The target was a translation elongation factor-like protein from an unclassified Chloroflexota bacterium, possibly a single domain of it.

Target sequence: MEGYQYVGVVTHYFDRIGVAVILLNDVLYVDDWVLFYGPRTEFEQQVISMQMNHQGVDRGEPGDEIAIKVDEPVREGDEVYLLLDQQQ

Starting nanobody, numbered sequentially rather than by an antibody scheme: EVQLVESGGGLVQAGGSLRLSCVASGISIEDSITAWYRQPPGNERDWVATIRGERAFMADSVKGRFTVSRDNAKNTLYLQMNSLEPEDTATYYCWDNNHKIWGQGTLVTVSS

Structure prediction before any mutation:
Amino acid sequence: MEGYQYVGVVTHYFDRIGVAVILLNDVLYVDDWVLFYGPRTEFEQQVISMQMNHQGVDRGEPGDEIAIKVDEPVREGDEVYLLLDQQQ
Amino acid sequence: EVQLVESGGGLVQAGGSLRLSCVASGISIEDSITAWYRQPPGNERDWVATIRGERAFMADSVKGRFTVSRDNAKNTLYLQMNSLEPEDTATYYCWDNNHKIWGQGTLVTVSS
Repeated sequence: MEGYQYVGVVTHYFDRIGVAVILLNDVLYVDDWVLFYGPRTEFEQQVISMQMNHQGVDRGEPGDEIAIKVDEPVREGDEVYLLLDQQQ
Repeated sequence: EVQLVESGGGLVQAGGSLRLSCVASGISIEDSITAWYRQPPGNERDWVATIRGERAFMADSVKGRFTVSRDNAKNTLYLQMNSLEPEDTATYYCWDNNHKIWGQGTLVTVSS
């Protein structure tokens, strides 16, 4: 997709607390804007915070499993894309 | 016309193996994100695996038992399923995220 960069896939979703776990394929930073995109999922949000191993981190790297709070429900297998043009 | 056609399903005993194929037409699988999903009887469609470029992503429930792969020359996505268990019984679908299309599905039944 033009204007987007694939960065990972949702592997778990904890619906009670609204947290998605993402297995990264590319780097992702706090404050980046992302698209969640799948068969029943399509929405954009900013990454407000990011956790890895129960600790806050500023970035995730390929191979990391990171947790972020999501604005809307997601499902396992939904893909995560970085929005390349984030100026508002 | 864009189509995805799954094949390779059938009846297999627990502990057995199957290889599913998904042949694409009207699109290049090399340029698409393709994934396997499965729908157990009476349940929702669950994610199984995704392949993107040279990277594969697997659901925890199938890690170590299933492998996803792609043959770009044949425009075909594969799912190798080993150590099958009765809980793997489902209709297996391939999915193309770029075109938002499903295949027709192929039924896998694992008997004890």

Every structure and change in binding described here was predicted by computation, not observed in an experiment.

The first step was I33->Q in the binder's CDR1, where isoleucine had rested against target E79 and Y81. By prediction, the variant should bind more tightly than the starting nanobody. Q33 hydrogen-bonded to both residues, and binder N97 gained contact with E79. An amide probably suited the carboxylate and hydroxyl better than a hydrocarbon had. This became the working design.

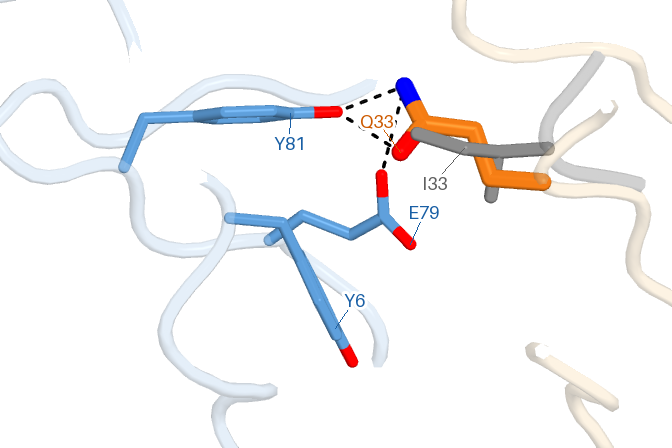
I33->Q beside target Y6, E79 and Y81, with the old side chain gray, the new one orange and target residues blue. Only one of the repeated predictions is pictured each time, with dashes for its possible hydrogen bonds; the description keeps to bonds found in a majority of the models.

Next came R55->I in CDR2 with K100->D in CDR3. R55 had hydrogen-bonded to target N25, while K100 had lain against target Y37 and bonded to the G38 backbone. The variant showed far poorer predicted binding, with no reliable pose, and was dropped. Aspartate cannot donate a hydrogen bond to a backbone carbonyl as lysine can, but the effects of the swaps could not be separated.

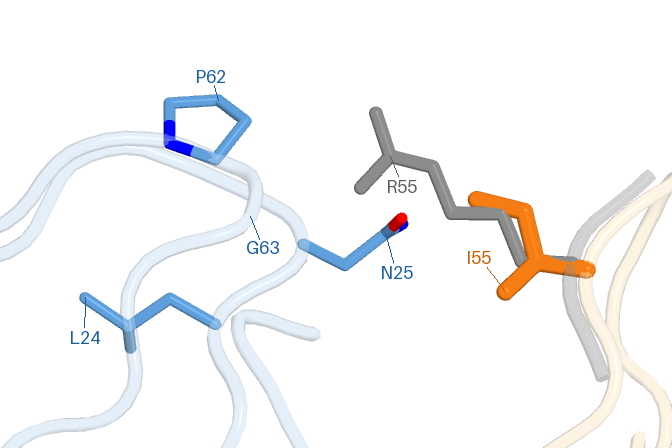
R55->I near target L24, N25, P62 and G63.

T50->I changed a CDR2 threonine that only grazed target E79. The binder bearing it was predicted to underperform the working design by a wide margin, and no placement was convincing. A larger, nonpolar side chain may have fitted badly beside the carboxylate. T50 stayed.

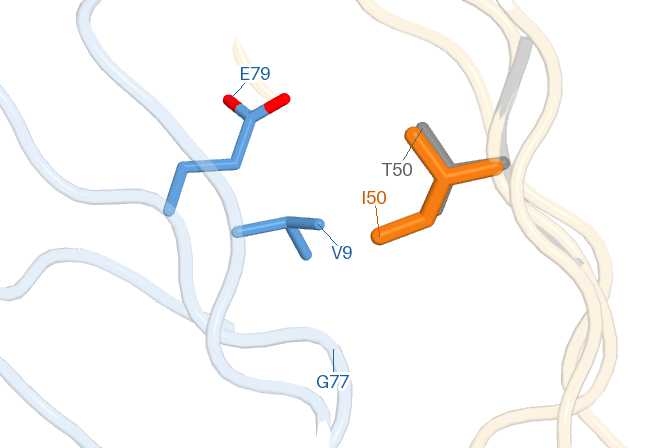
T50->I, overlaid on the earlier pose, with target V9, G77 and E79.

Q33->R was then paired with N97->S. Q33 had bonded to target E79 and Y81, and N97 in CDR3 had touched and bonded to both E79 and the target's Y37, the latter through its backbone. This variant should bind much less tightly, according to the model, which found no dependable pose. Losing both amides around E79 was a plausible cause, though neither swap could be blamed alone. Both were discarded.

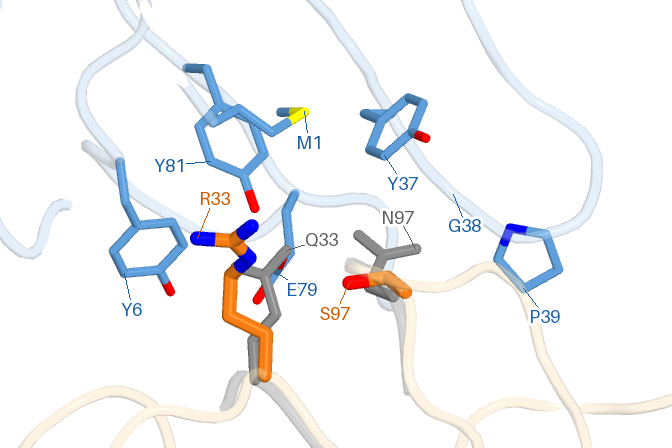
Q33->R and N97->S, overlaid on the earlier pose, with target Y37, E79 and Y81.

The next step combined R52->V and K100->W. R52 in CDR2 had contacted target Y6 and formed a salt bridge with E79, and K100 had held target Y37 and G38. The variant showed poorer computed binding and was set aside. V52 touched Y6 and N25, and W100 spread over target M1, L35, Y37 and Y81. The binder shifted, however: D60 lost its bond to target H12 and approached the like-charged E76, W95 left target P39, and N97 lost its backbone bond. The new packing apparently did not repay these losses.

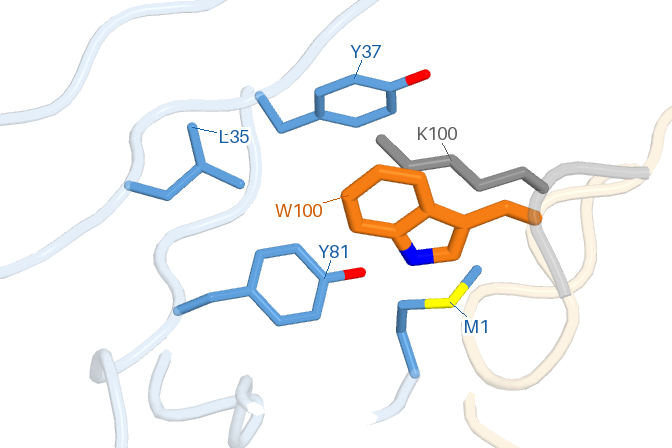
K100->W with target M1, L35, Y37 and Y81, the old binder overlaid on the new pose.

R55->G removed the side chain that had bonded to target N25. In the prediction, the binder bearing it performed about like the working design, which was retained. G55 made no lasting contact, and binder N97 lost its packing against E79. The N25 bond therefore seemed dispensable, casting more suspicion on K100->D in the earlier pair.

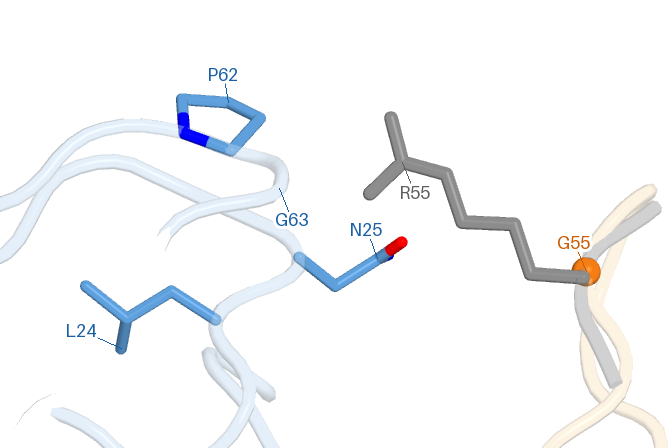
R55->G near target L24, N25, P62 and G63.

T50->Y put an aromatic ring where threonine had brushed target E79. The variant was expected to bind far less tightly than the working design and was not kept. It had no credible pose. Tyrosine also has a hydroxyl, so size looked a likelier problem than polarity alone.

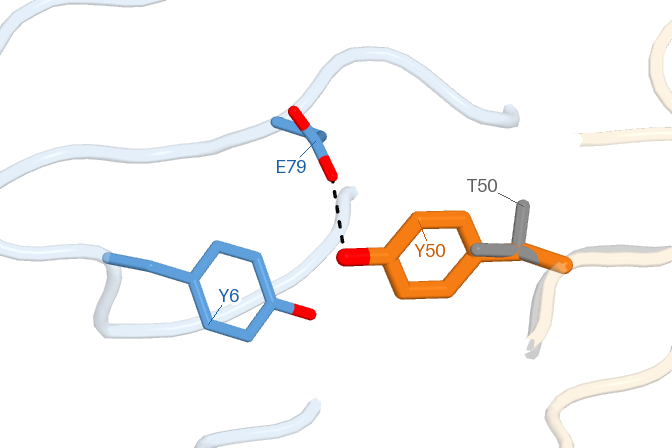
T50->Y beside target Y6 and E79.

Q33->L replaced the amide bonded to target E79 and Y81. The variant showed much poorer modelled binding and could not be placed with confidence, so Q33 stayed. Leucine could make neither bond, but the original isoleucine could not either and had still docked, so side-chain shape may also have mattered.

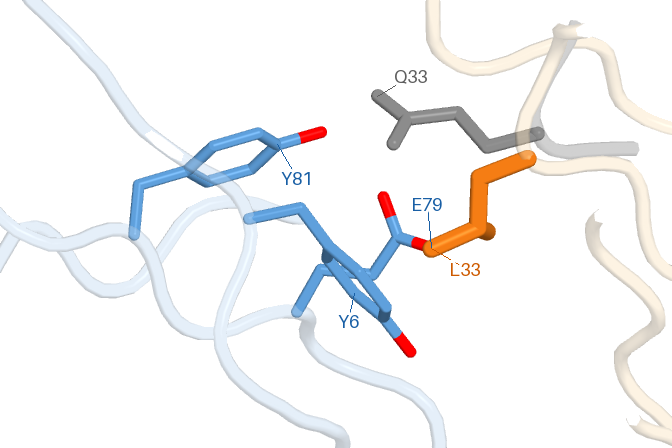
Q33->L, overlaid on the earlier pose, with target Y6, E79 and Y81.

T50->F revisited the threonine at the edge of target E79. The binder bearing it fell far below the working design in the prediction, again without a trustworthy pose, and was dropped. Isoleucine, tyrosine and phenylalanine were all larger than threonine, suggesting little spare room here.

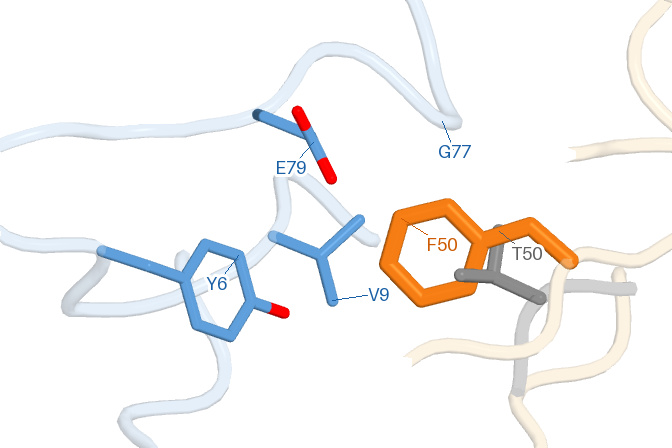
T50->F with target Y6, V9, G77 and E79.

N97->W and K100->L were made together in CDR3, where N97 had bonded to target E79 and the Y37 backbone, and K100 to the G38 backbone. The model indicated that this variant should bind less tightly, and it was not adopted. The pose moved, W97 met target W33 and L83 through Q86, and L100 had no steady partner. The polar side chains had probably helped hold the loop on its original site.

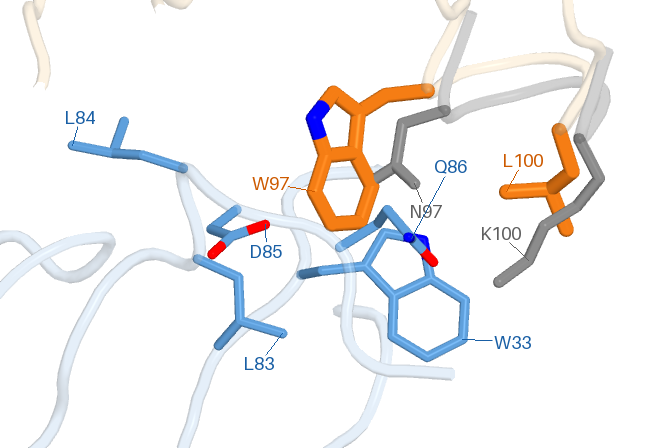
N97->W and K100->L with target W33 and L83 through Q86, the old binder overlaid on the new pose.

F57->V shortened a CDR2 side chain that had sat against target V9 and L23. The variant showed far better predicted binding and became the working design. V57 touched the same residues, so the contacts did not explain the gain. A compact side chain may simply have fitted this hydrophobic patch with less strain.

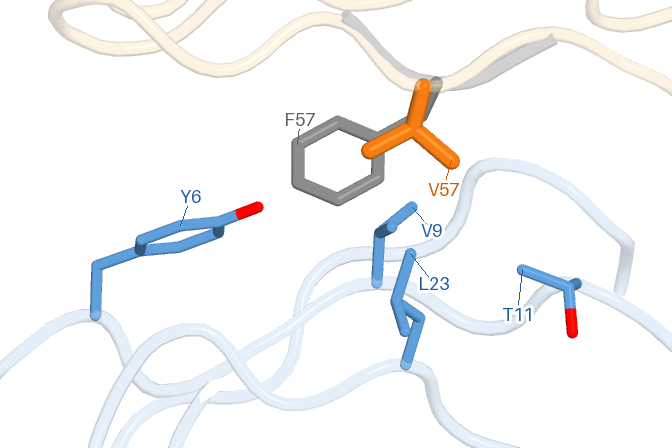
F57->V against target Y6, V9, T11 and L23.

N97->D turned the amide that had bonded to target E79 and the Y37 backbone into an acid. The binder bearing it was computed to underperform the working design badly and was rejected. D97 still made a backbone bond with Y37 and added a bond to target Y81, but it put a negative charge beside E79. Repulsion in place of a hydrogen bond was the likely cost.

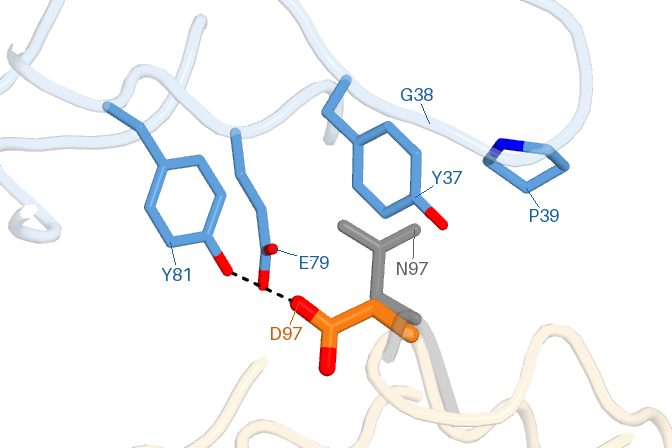
N97->D near target Y37, E79 and Y81.

R52->Y was combined with N97->Y. R52 had touched target Y6, paired with E79 and bonded to Y81, while N97 had linked target Y37 and E79. By prediction, the variant should bind much less tightly, so neither swap was kept. The binder took a different pose, with Y52 on target P62 and G63 and Y97 on Y6, V9 and E79. Removing both polar partners of E79 may have released the original orientation.

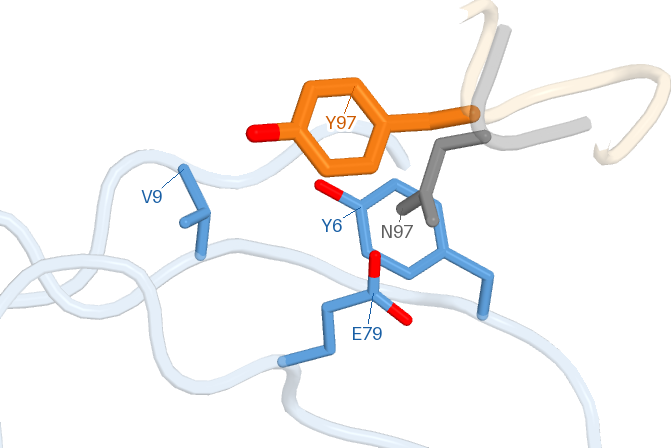
N97->Y with target Y6, V9 and E79, the old binder overlaid on the new pose.

Another CDR3 step made N98->W and K100->R. N98 had only skimmed target M1 and Y37, and K100 had lain on Y37 and bonded to the G38 backbone. The variant showed better computed binding, and both swaps entered the working design. W98 settled against M1, while R100 kept lysine's contacts and also bonded to the P39 backbone. The broad indole and the additional donors of arginine could each have helped, but their shares were unresolved.

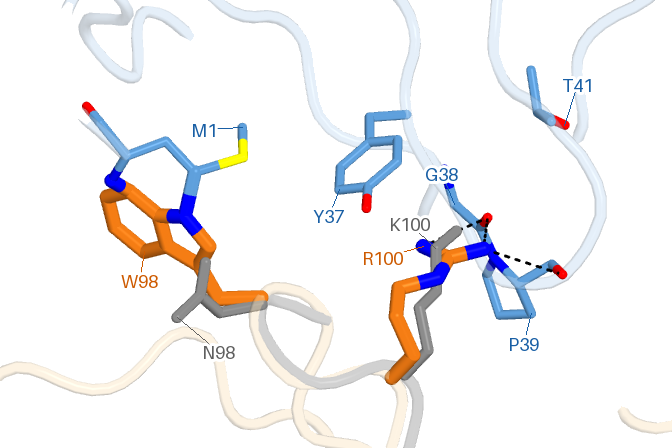
N98->W and K100->R with target M1, Y37, G38 and P39.

R100->Y replaced the arginine that had lain along target Y37 and bonded to the G38 and P39 backbone. The binder bearing it was predicted to trail the working design by far, and R100 stayed. Y100 touched and bonded to P39 but lost Y37 and G38. A rigid ring apparently could not follow this stretch as a long, flexible donor did.

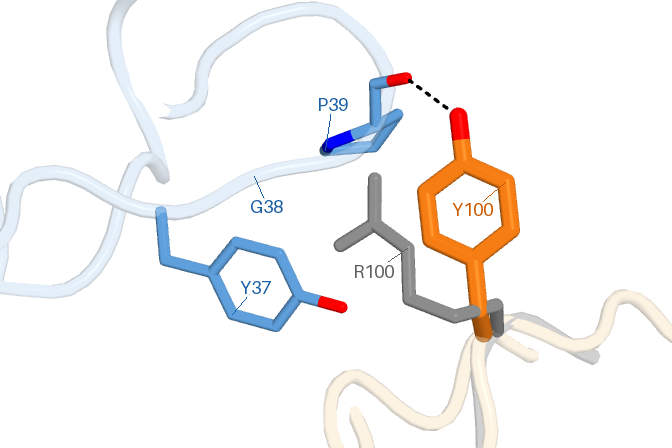
R100->Y beside target Y37, G38 and P39.

R100->Y was next tried with Q33->Y. R100 had spanned target Y37 through P39, whereas Q33 by then only lightly touched E79 and Y81. The variant was expected to bind less tightly than the working design and was dropped. Y33 rested on Y81, and Y100 kept only the P39 backbone bond. Binder E44 gained a salt bridge with target R75 and W98 a bond to Y81, while N97 lost packing on E79. The decline was milder than with R100->Y alone, so Y33 may have partly compensated.

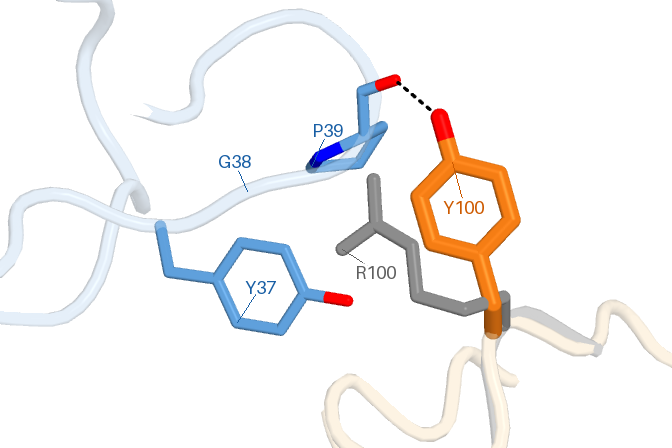
R100->Y near target Y37, G38 and P39.

N97->D was repeated, now alongside W98 and R100, with N97 still bonded to target E79 and the Y37 backbone. The variant showed far poorer modelled binding and was discarded. D97 again bonded to Y81 and sat close to E79. Binder Q33 regained its bond to E79, but the R52 salt bridge and the Y37 backbone bond disappeared. Charge repulsion remained the simplest reading.

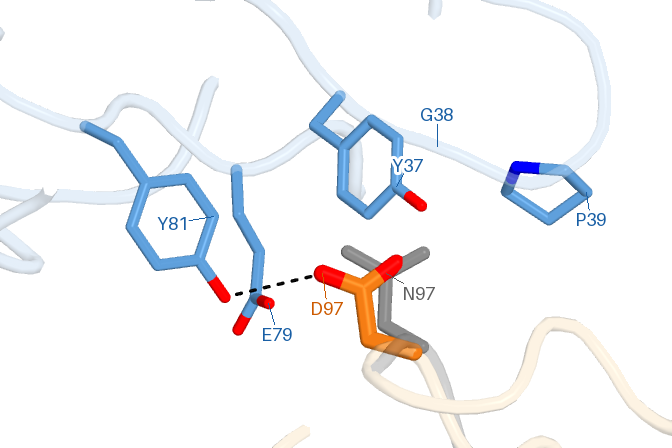
N97->D with target Y37, G38, P39, E79 and Y81.

T34->L in CDR1 was paired with V57->Y. T34 had made no stable target contact, and V57 had covered target V9 and L23. The binder bearing both underperformed the working design in the prediction and was not kept. L34 also made no stable contact. Y57 retained V9 and L23 and bonded to target N25, while binder R55 lost its packing there and E44 paired with target R75. The result fitted a preference for a small residue at 57, although L34 could have acted indirectly.

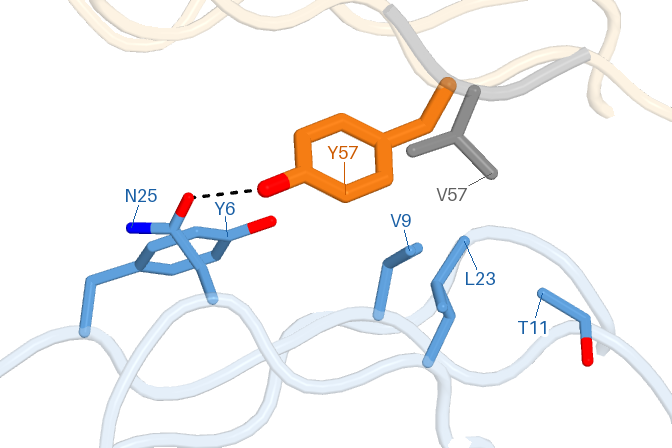
V57->Y against target V9, L23 and N25.

R52->M and R55->H changed the CDR2 arginines, of which R52 had engaged target Y6 and E79, and R55 target N25. This variant should bind about as well as the working design, by prediction, and did not replace it. M52 touched Y6 and N25, H55 had no persistent contact, and binder Q33 reached Y6. The salt bridge thus seemed replaceable, perhaps because the new packing made up for it.

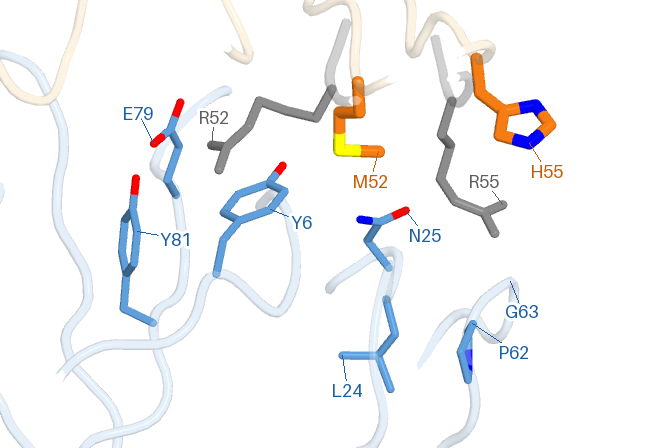
R52->M and R55->H with target Y6, N25, E79 and Y81.

The best design carried I33->Q, F57->V, N98->W and K100->R. It had a confidently modelled interface and was predicted to bind far better than the starting nanobody.

Final sequence: EVQLVESGGGLVQAGGSLRLSCVASGISIEDSQTAWYRQPPGNERDWVATIRGERAVMADSVKGRFTVSRDNAKNTLYLQMNSLEPEDTATYYCWDNWHRIWGQGTLVTVSS

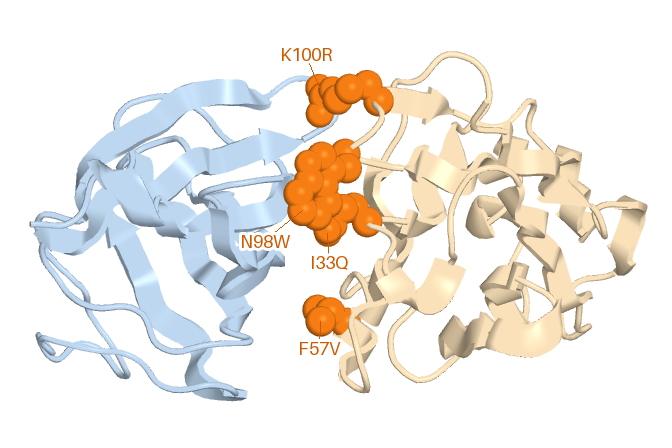
The final complex, with the target pale blue, the binder pale orange and the side chains that differ from the start shown as orange spheres.

For this target, the predictions favored neutral hydrogen-bonding groups near E79. Binder N97 linked E79 to the target's Y37 backbone, and glutamine did best among the single swaps at 33, although its contacts later faded. They favored a long, basic donor at 100 to follow target Y37, G38 and P39, with arginine doing best in company with W98 on target M1. At 57 they favored a compact hydrophobic residue against target V9 and L23, and at 50 the small threonine. Position 55 was tolerant, and 52 accepted methionine in place of arginine when paired with H55.

The rest of the final interface went untested by swaps. Binder Y37, W95 and W102 surrounded target P39, W47 covered target E76 and G77, D60 bonded to target H12, and E44 and R45 engaged target R40. The predictions argued against an acid at 97, bulk at 50, leucine at 33, and aromatic replacements at 97 or 100 that traded the polar contacts of CDR3 for packing.